The target is a cupin from Actinomycetes. Its binding site combines several loops with neighbouring strands.

Target sequence: MLNCTRIYADDQGAARFEDIRIPMTPEEPGPETLSVSEVFGASGLIFARAVAGGGHPDQPEPRRALGIVLAGSSEISASGETRTFTTGDILLIEDTEGVGHSSRTADGFLVALAILDPPR

Starting antibody Fv: VH: QVQLVQSGAEVKKPGSSVKVSCKASGGNFNASRISWVRQAPGQGLEYLGYIIPLKDTTNYNEKFKGRVTITADKSTSTAYMELSSLRSEDTAVYYCARIIFKKKGQTELAFVWGQGTMVTVSS VL: DVVMTQSPLSLPVTLGQPASISCRSSQSLLFLFAYDLLNWFQQRPGQSPRRLIYKGSNRASGVPDRFSGSGSGTDFTLKISRVEAEDVGVYYCMQGFAVPFTFGQGTKLEIK

Co-folded model of the target and the binder:
């Protein structure tokens, strides 16, 4: 199981966090010592860097994305909650409408964003 | 119908404070961004800050360093802006503005503006 | 702070003729290669501002199609294809990328 934090827009347009787990199962056919997730369809990949003191104000994400923190840390605020994300953390970013989330980084932040296909 | 109705004009002395209200109707107040913008007579627009009532989180223009406080009352759907230590250069029309999504799935960001509140600071 | 620079600051125009207003940002406003966080507002005499254009080029609801926005990154343009008497007022660009949000100085459009 792989831990992931989902960000989504609720019925009122407020961004919310949800703790999710990505299943990891043995590859078939293949060695049982290797486990894989489902395939995530993606159309592209962006690397995004915010310098110390950077981030963005409350804004919806333009596209569904899977974020992987490569370096540094960021505080991400969704309605009613702020969480800190650091190297190795995985985000499923789906608040593509509503008020969105904000971010801020004290020391800098680097993330890989896989631009995901629409959900099936 | 989405509307913002602001409190009436005020005349203040230097060194005092003013608190302007902005009552919102229509839409989800808590999941909104309420911004404050001022305009001195014959001048351009100047941003003061915003609040998102659900988060109770504010962002301020640092130019006003400690003089501006923005709050919201969720029970009355009303935002407030208080400016302290008033000076004559604070004489302006103060606007509130709200970011509105017209329906689920729209990406439009609209400023719906209040009617403005004239604050006159005279010695 | 992000500096927004408008040109011209005064724009006398003959009725029925086109008008063009430039806005330059001291940094790119392009959000994640998707859209620019740039707005255009119109303030008619004695009125509150209203939004004309959002995300650089999208017309707000109820705005006549003679208004258009273009540009990306740091350079933006508001165009009015044929100026009407009701278009008199002051036009502002505003960036919504970085706090504090900042406005251009304003462009006063007048009928000559």
């Amino acid at each position: 199981m792989l831990n992931c934090t989902r960000i989504y827009a609720d019925d009122q347009g407020a961004a919310r966090f949800e703790d999710i787990r990505i299943p990891m199962t043995p590859e078939e056919p293949g060695p049982e010592t290797l486990s894989v997730s489902e395939v995530f369809g993606a159309s592209g990949l962006i690397f995004a860097r915010a310098v110390a003191g950077g981030g963005h104000p409350d804004q919806p994400e333009p596209r569904r994305a899977l974020g992987i923190v490569l370096a540094g840390s960021s505080e991400i605020s969704a309605s009613g909650e702020t969480r800190t994300f650091t190297t190795g953390d995985i985000l499923l970013i789906e608040d593509t409408e509503g008020v969105g989330h904000s971010s801020r980084t004290a020391d800098g932040f680097l993330v890989a964003l896989a631009i995901l296909d629409p959900p099936r | 119908q989405v509307q913002l109705v602001q409190s009436g004009a005020e005349v203040k002395k230097p060194g005092s404070s003013v608190k302007v209200s902005c009552k919102a109707s229509g839409g989800n107040f808590n999941a909104s961004r309420i911004s404050w913008v001022r305009q001195a007579p014959g001048q351009g627009l100047e941003y003061l800050g915003y609040i998102i009532p659900l988060k109770d989180t504010t962002n301020y223009n640092e130019k006003f360093k400690g003089r501006v406080t923005i709050t919201a009352d969720k029970s009355t759907s009303t935002a407030y802006m208080e400016l302290s230590s008033l000076r004559s250069e604070d004489t302006a029309v103060y606007y509130c503005a709200r970011i509105i999504f017209k329906k689920k799935g729209q990406t439009e960001l609209a400023f719906v503006w209040g009617q403005g509140t004239m604050v006159t600071v005279s010695s | 702070d992000v500096v927004m620079t408008q040109s011209p600051l005064s724009l006398p125009v003959t009725l029925g003729q086109p008008a063009s207003i430039s806005c330059r940002s001291s940094q790119s406003l392009l959000f994640l290669f998707a859209y620019d966080l740039l707005n255009w507002f119109q303030q008619r005499p004695g009125q509150s501002p209203r939004r004309l254009i959002y995300k650089g080029s999208n017309r707000a609801s109820g705005v006549p199609d003679r208004f258009s926005g273009s540009g990306s990154g740091t350079d933006f343009t508001l165009k009015i294809s044929r100026v009407e008497a009701e278009d008199v007022g002051v036009y502002y660009c505003m960036q919504g990328f970085a706090v504090p949000f900042t406005f251009g100085q304003g462009t006063k459009l007048e009928i000559k």

Numbering runs sequentially along each chain. All structures and binding effects are computed rather than measured, so experiments could disagree.

## Design 1

The mutation is F to G at light-chain position 33, in CDR-L1, where the ring rests against target I46. Relative to the starting antibody, predicted affinity rises, and this design becomes the baseline. The glycine only grazes target R63, but heavy-chain L54 gains contact with target V99, heavy-chain F101 meets target P60, and heavy-chain K102 forms a backbone hydrogen bond with target G98. Removing the ring may let the heavy chain settle closer.

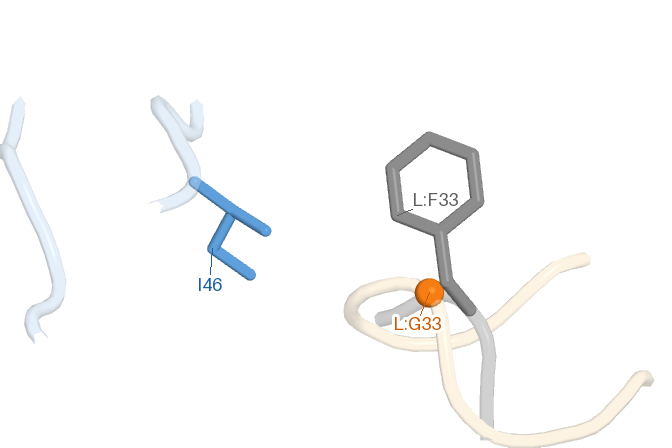
Light-chain F (gray) to G (orange) at position 33, with target I46 (blue). These views use one predicted model apiece and draw its polar contacts as dashes; the description keeps to bonds found in a majority of the models.

## Design 2

K to V at heavy-chain position 103 replaces a CDR-H3 lysine that only brushes target E97. In silico, this should raise affinity, and it is retained. The valine packs against target Q12 and G13, and heavy-chain L54 also reaches Q12, although light-chain L37 loses target Q59. A compact, branched side chain probably fits this surface better.

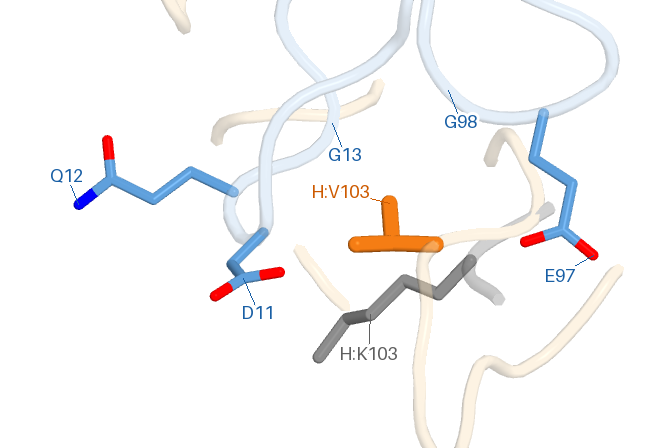
Heavy-chain K to V at position 103, with target D11, Q12, G13, E97 and G98.

## Design 3

K to Y at heavy-chain position 104 changes a CDR-H3 residue salt-bridged to target D11. The substitution reduces predicted affinity, so the baseline stands. The backbones of heavy-chain Y104 and G105 hydrogen-bond to target E97, while heavy-chain V103 loses target Q12. The new bonds apparently do not compensate for the lost charge pair and packing.

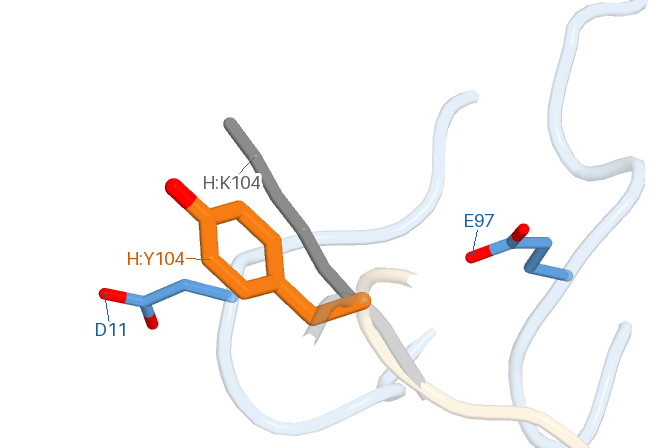
Heavy-chain K to Y at position 104, with target D11 and E97.

## Design 4

Consider F to Y at light-chain position 101, where CDR-L3 contacts target P57. Modelled affinity is about level with the baseline, which keeps F. Tyrosine also lies against P57, and heavy-chain K55 gains target V99. The ring seems to supply the contact, with little added by the hydroxyl.

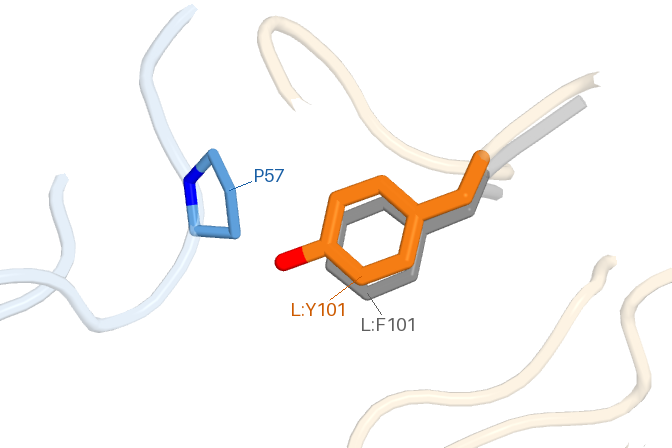
Light-chain F to Y at position 101, with target P57.

## Design 5

V to A at light-chain position 99 shortens another CDR-L3 residue packed against target P57. In silico, affinity should hardly change, and V stays. Alanine scarcely reaches the proline, while heavy-chain K55 again gains target V99. The valine's packing may be minor, or offset by that gain.

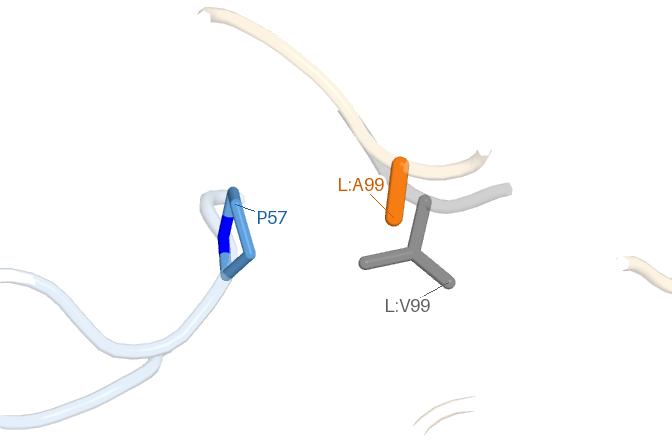
Light-chain V to A at position 99, with target P57.

## Design 6

I to H at heavy-chain position 52 alters a CDR-H2 residue seated against target D58 and V99. The substitution greatly reduces predicted affinity and is dropped. The complex cannot be modelled reliably, so its contacts are unknown. A flat, polar ring plausibly fits poorly where a branched hydrocarbon sat.

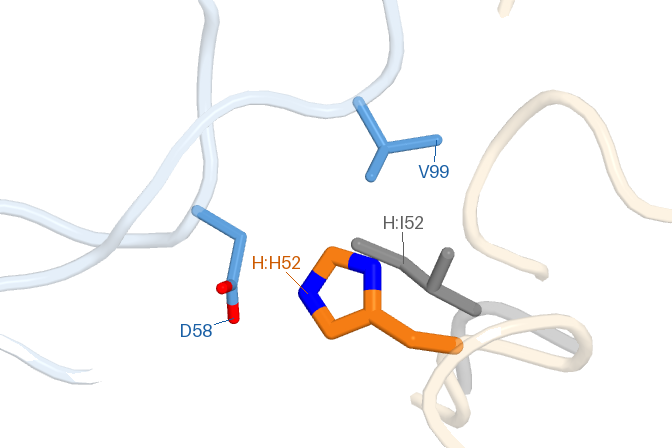
Heavy-chain I to H at position 52, overlaid on the baseline pose, with target D58 and V99.

## Design 7

Consider F to K at heavy-chain position 101, whose CDR-H3 ring covers target P60, G98 and V99. Computed affinity falls far below the baseline, so F stays. Lysine forms a salt bridge with target E97, and light-chain L37 regains target Q59, but the ring's packing disappears and heavy-chain L54 loses target Q12, G13 and V99. A charge pair seems a poor replacement for covering this nonpolar patch.

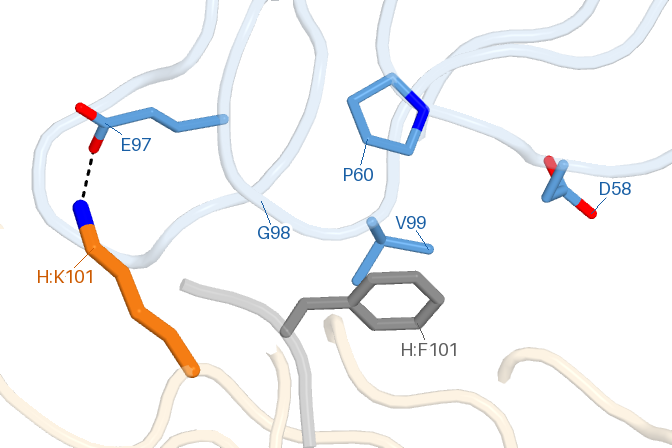
Heavy-chain F to K at position 101, with target D58, P60, E97, G98 and V99.

## Design 8

T to A at heavy-chain position 58 changes a CDR-H2 residue with no persistent target contact. In silico, this should raise affinity, and it joins the baseline. Alanine makes no lasting contact either, but heavy-chain K55 gains a hydrogen bond to target S77, while heavy-chain V103 loses target Q12. The benefit may be indirect, through a shift in CDR-H2.

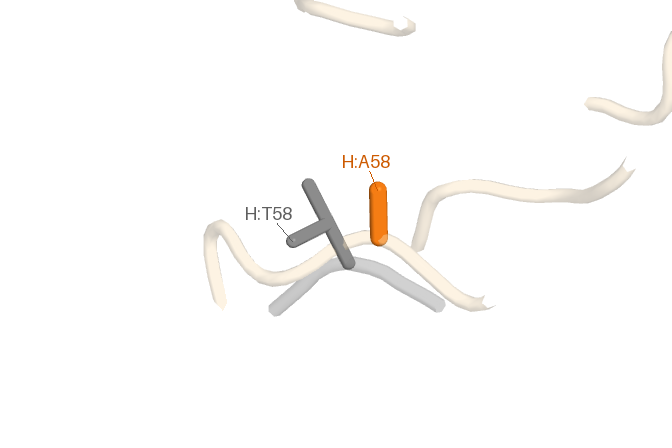
Heavy-chain T to A at position 58, with no target residue near enough to show.

## Design 9

A to V at heavy-chain position 31 enlarges a CDR-H1 residue that skims target Q12 and V99. The substitution is roughly neutral for predicted affinity and is not kept. Valine packs against target V99, but extra nonpolar contact here seems to add little.

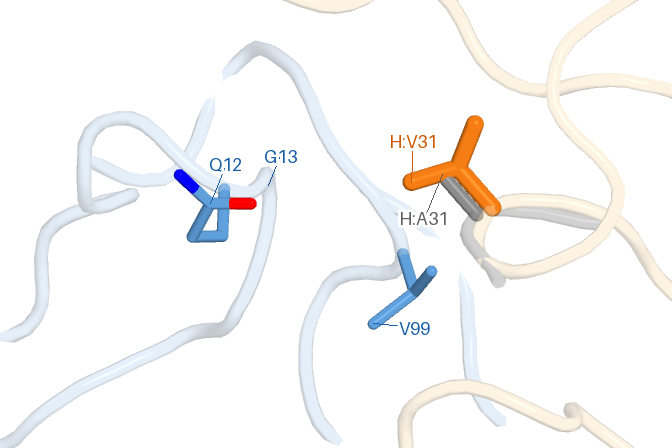
Heavy-chain A to V at position 31, with target Q12, G13 and V99.

## Design 10

Consider K to N at heavy-chain position 102, in CDR-H3. The lysine packs and forms a salt bridge with target E97, and its backbone hydrogen-bonds to that of target G98. Expected affinity stays near the baseline, which keeps K. Asparagine preserves only the backbone bond, suggesting that this salt bridge is dispensable.

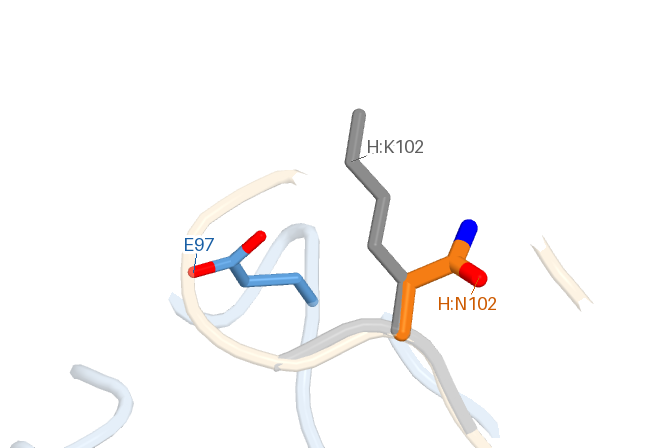
Heavy-chain K to N at position 102, with target E97.

## Design 11

L to V at heavy-chain position 54 trims a CDR-H2 residue touching target G13, A14 and V99. In silico, affinity should remain similar, and L stays. Valine loses G13 but holds A14 and V99, which appears sufficient.

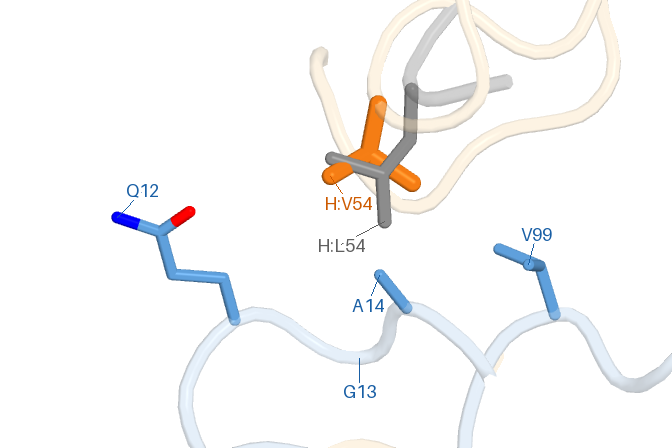
Heavy-chain L to V at position 54, with target Q12, G13, A14 and V99.

## Design 12

This design combines I to D at heavy-chain position 99 (CDR-H3) with F to H at light-chain position 97 (CDR-L3). The isoleucine has no stable target contact, and the phenylalanine grazes target P57. Together the substitutions enhance predicted affinity, and both enter the baseline. Aspartate likewise lacks a stable contact, and histidine only brushes target H56 and P57. Heavy-chain L54 and K104 lose packing against target V99 and D11, respectively. These contacts do not explain the gain, and neither mutation can be credited alone.

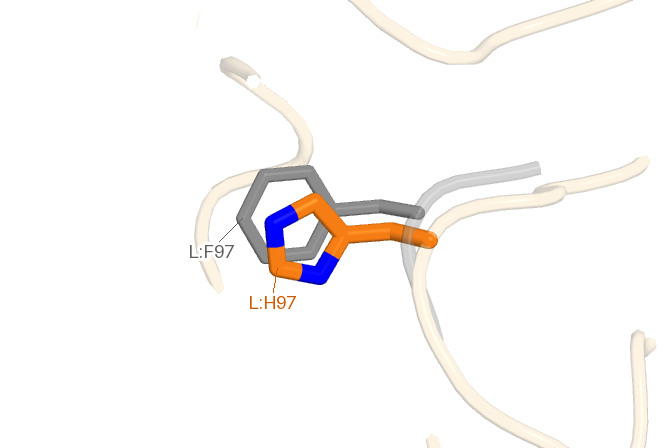
Light-chain F to H at position 97, with no target residue near enough to show.

## Design 13

Consider L to I at heavy-chain position 54, where leucine now contacts target G13 and A14. Predicted affinity is comparable to the baseline, so L remains. Isoleucine meets target Q12, A14 and V99. Together with the valine result, this suggests tolerance for different aliphatic shapes.

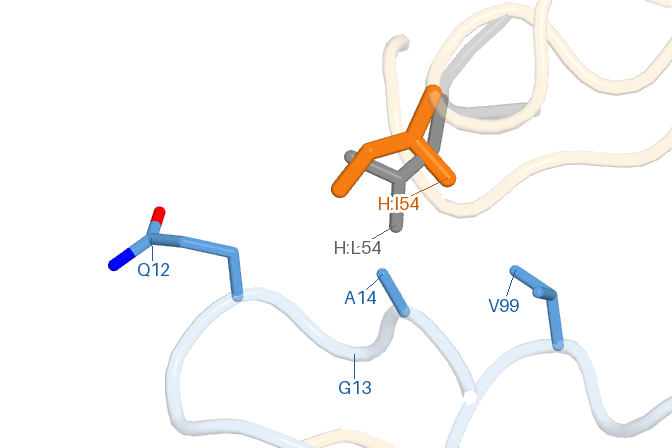
Heavy-chain L to I at position 54, with target Q12, G13, A14 and V99.

## Design 14

A to G at light-chain position 98 changes a CDR-L3 residue in marginal contact with target P57. In silico, affinity should be largely unaltered, and A stays. Glycine has no persistent target contact, so the methyl group probably contributes little.

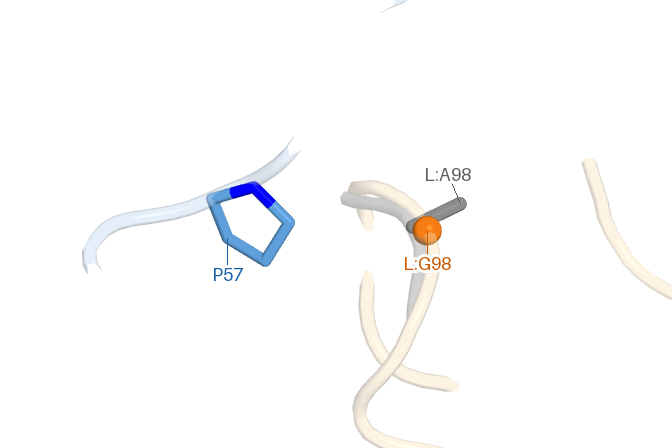
Light-chain A to G at position 98, with target P57.

## Final design and interface preferences

Design 12 is the best overall, with predicted binding far better than that of the starting antibody. It carries light-chain G33 and H97 and heavy-chain A58, D99 and V103.

Final sequence: VH: QVQLVQSGAEVKKPGSSVKVSCKASGGNFNASRISWVRQAPGQGLEYLGYIIPLKDTANYNEKFKGRVTITADKSTSTAYMELSSLRSEDTAVYYCARDIFKVKGQTELAFVWGQGTMVTVSS VL: DVVMTQSPLSLPVTLGQPASISCRSSQSLLFLGAYDLLNWFQQRPGQSPRRLIYKGSNRASGVPDRFSGSGSGTDFTLKISRVEAEDVGVYYCMQGHAVPFTFGQGTKLEIK

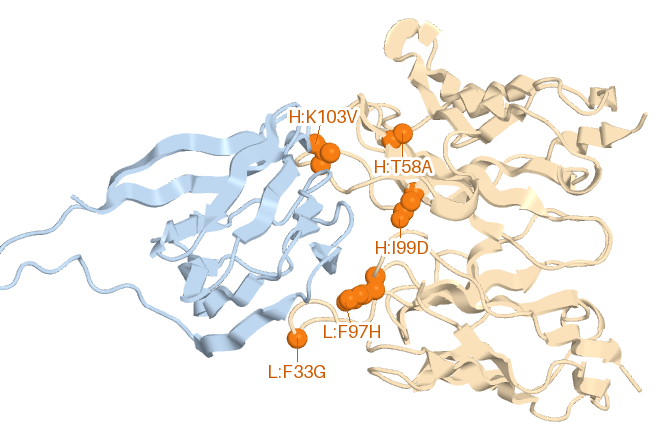
The final complex, with the target pale blue, the antibody pale orange and side chains that differ from the start as orange spheres.

The predictions most strongly favor nonpolar cover around target V99: an aromatic ring at heavy-chain position 101 and a branched aliphatic residue at heavy-chain position 52. Along target Q12 to A14, they favor heavy-chain V103 and accept L, V or I at heavy-chain position 54. Heavy-chain K104, near target D11, is preferred to tyrosine, whereas heavy-chain position 102 tolerates losing its charge with its backbone bond intact.

Heavy-chain R33, Y50 and K55 supply polar partners for target D58, and light-chain F31 and Y35 lie against target Q59 and P62, though none of these positions is varied. Target P57 accepts either F or Y at light-chain position 101.

The predictions also favor glycine at light-chain position 33, alanine at heavy-chain position 58, and heavy-chain D99 together with light-chain H97, despite little direct contact. They disfavor a bulky ring at light-chain position 33 and, above all, trading the nonpolar packing at heavy-chain positions 52 and 101 for polar or charged side chains such as histidine and lysine.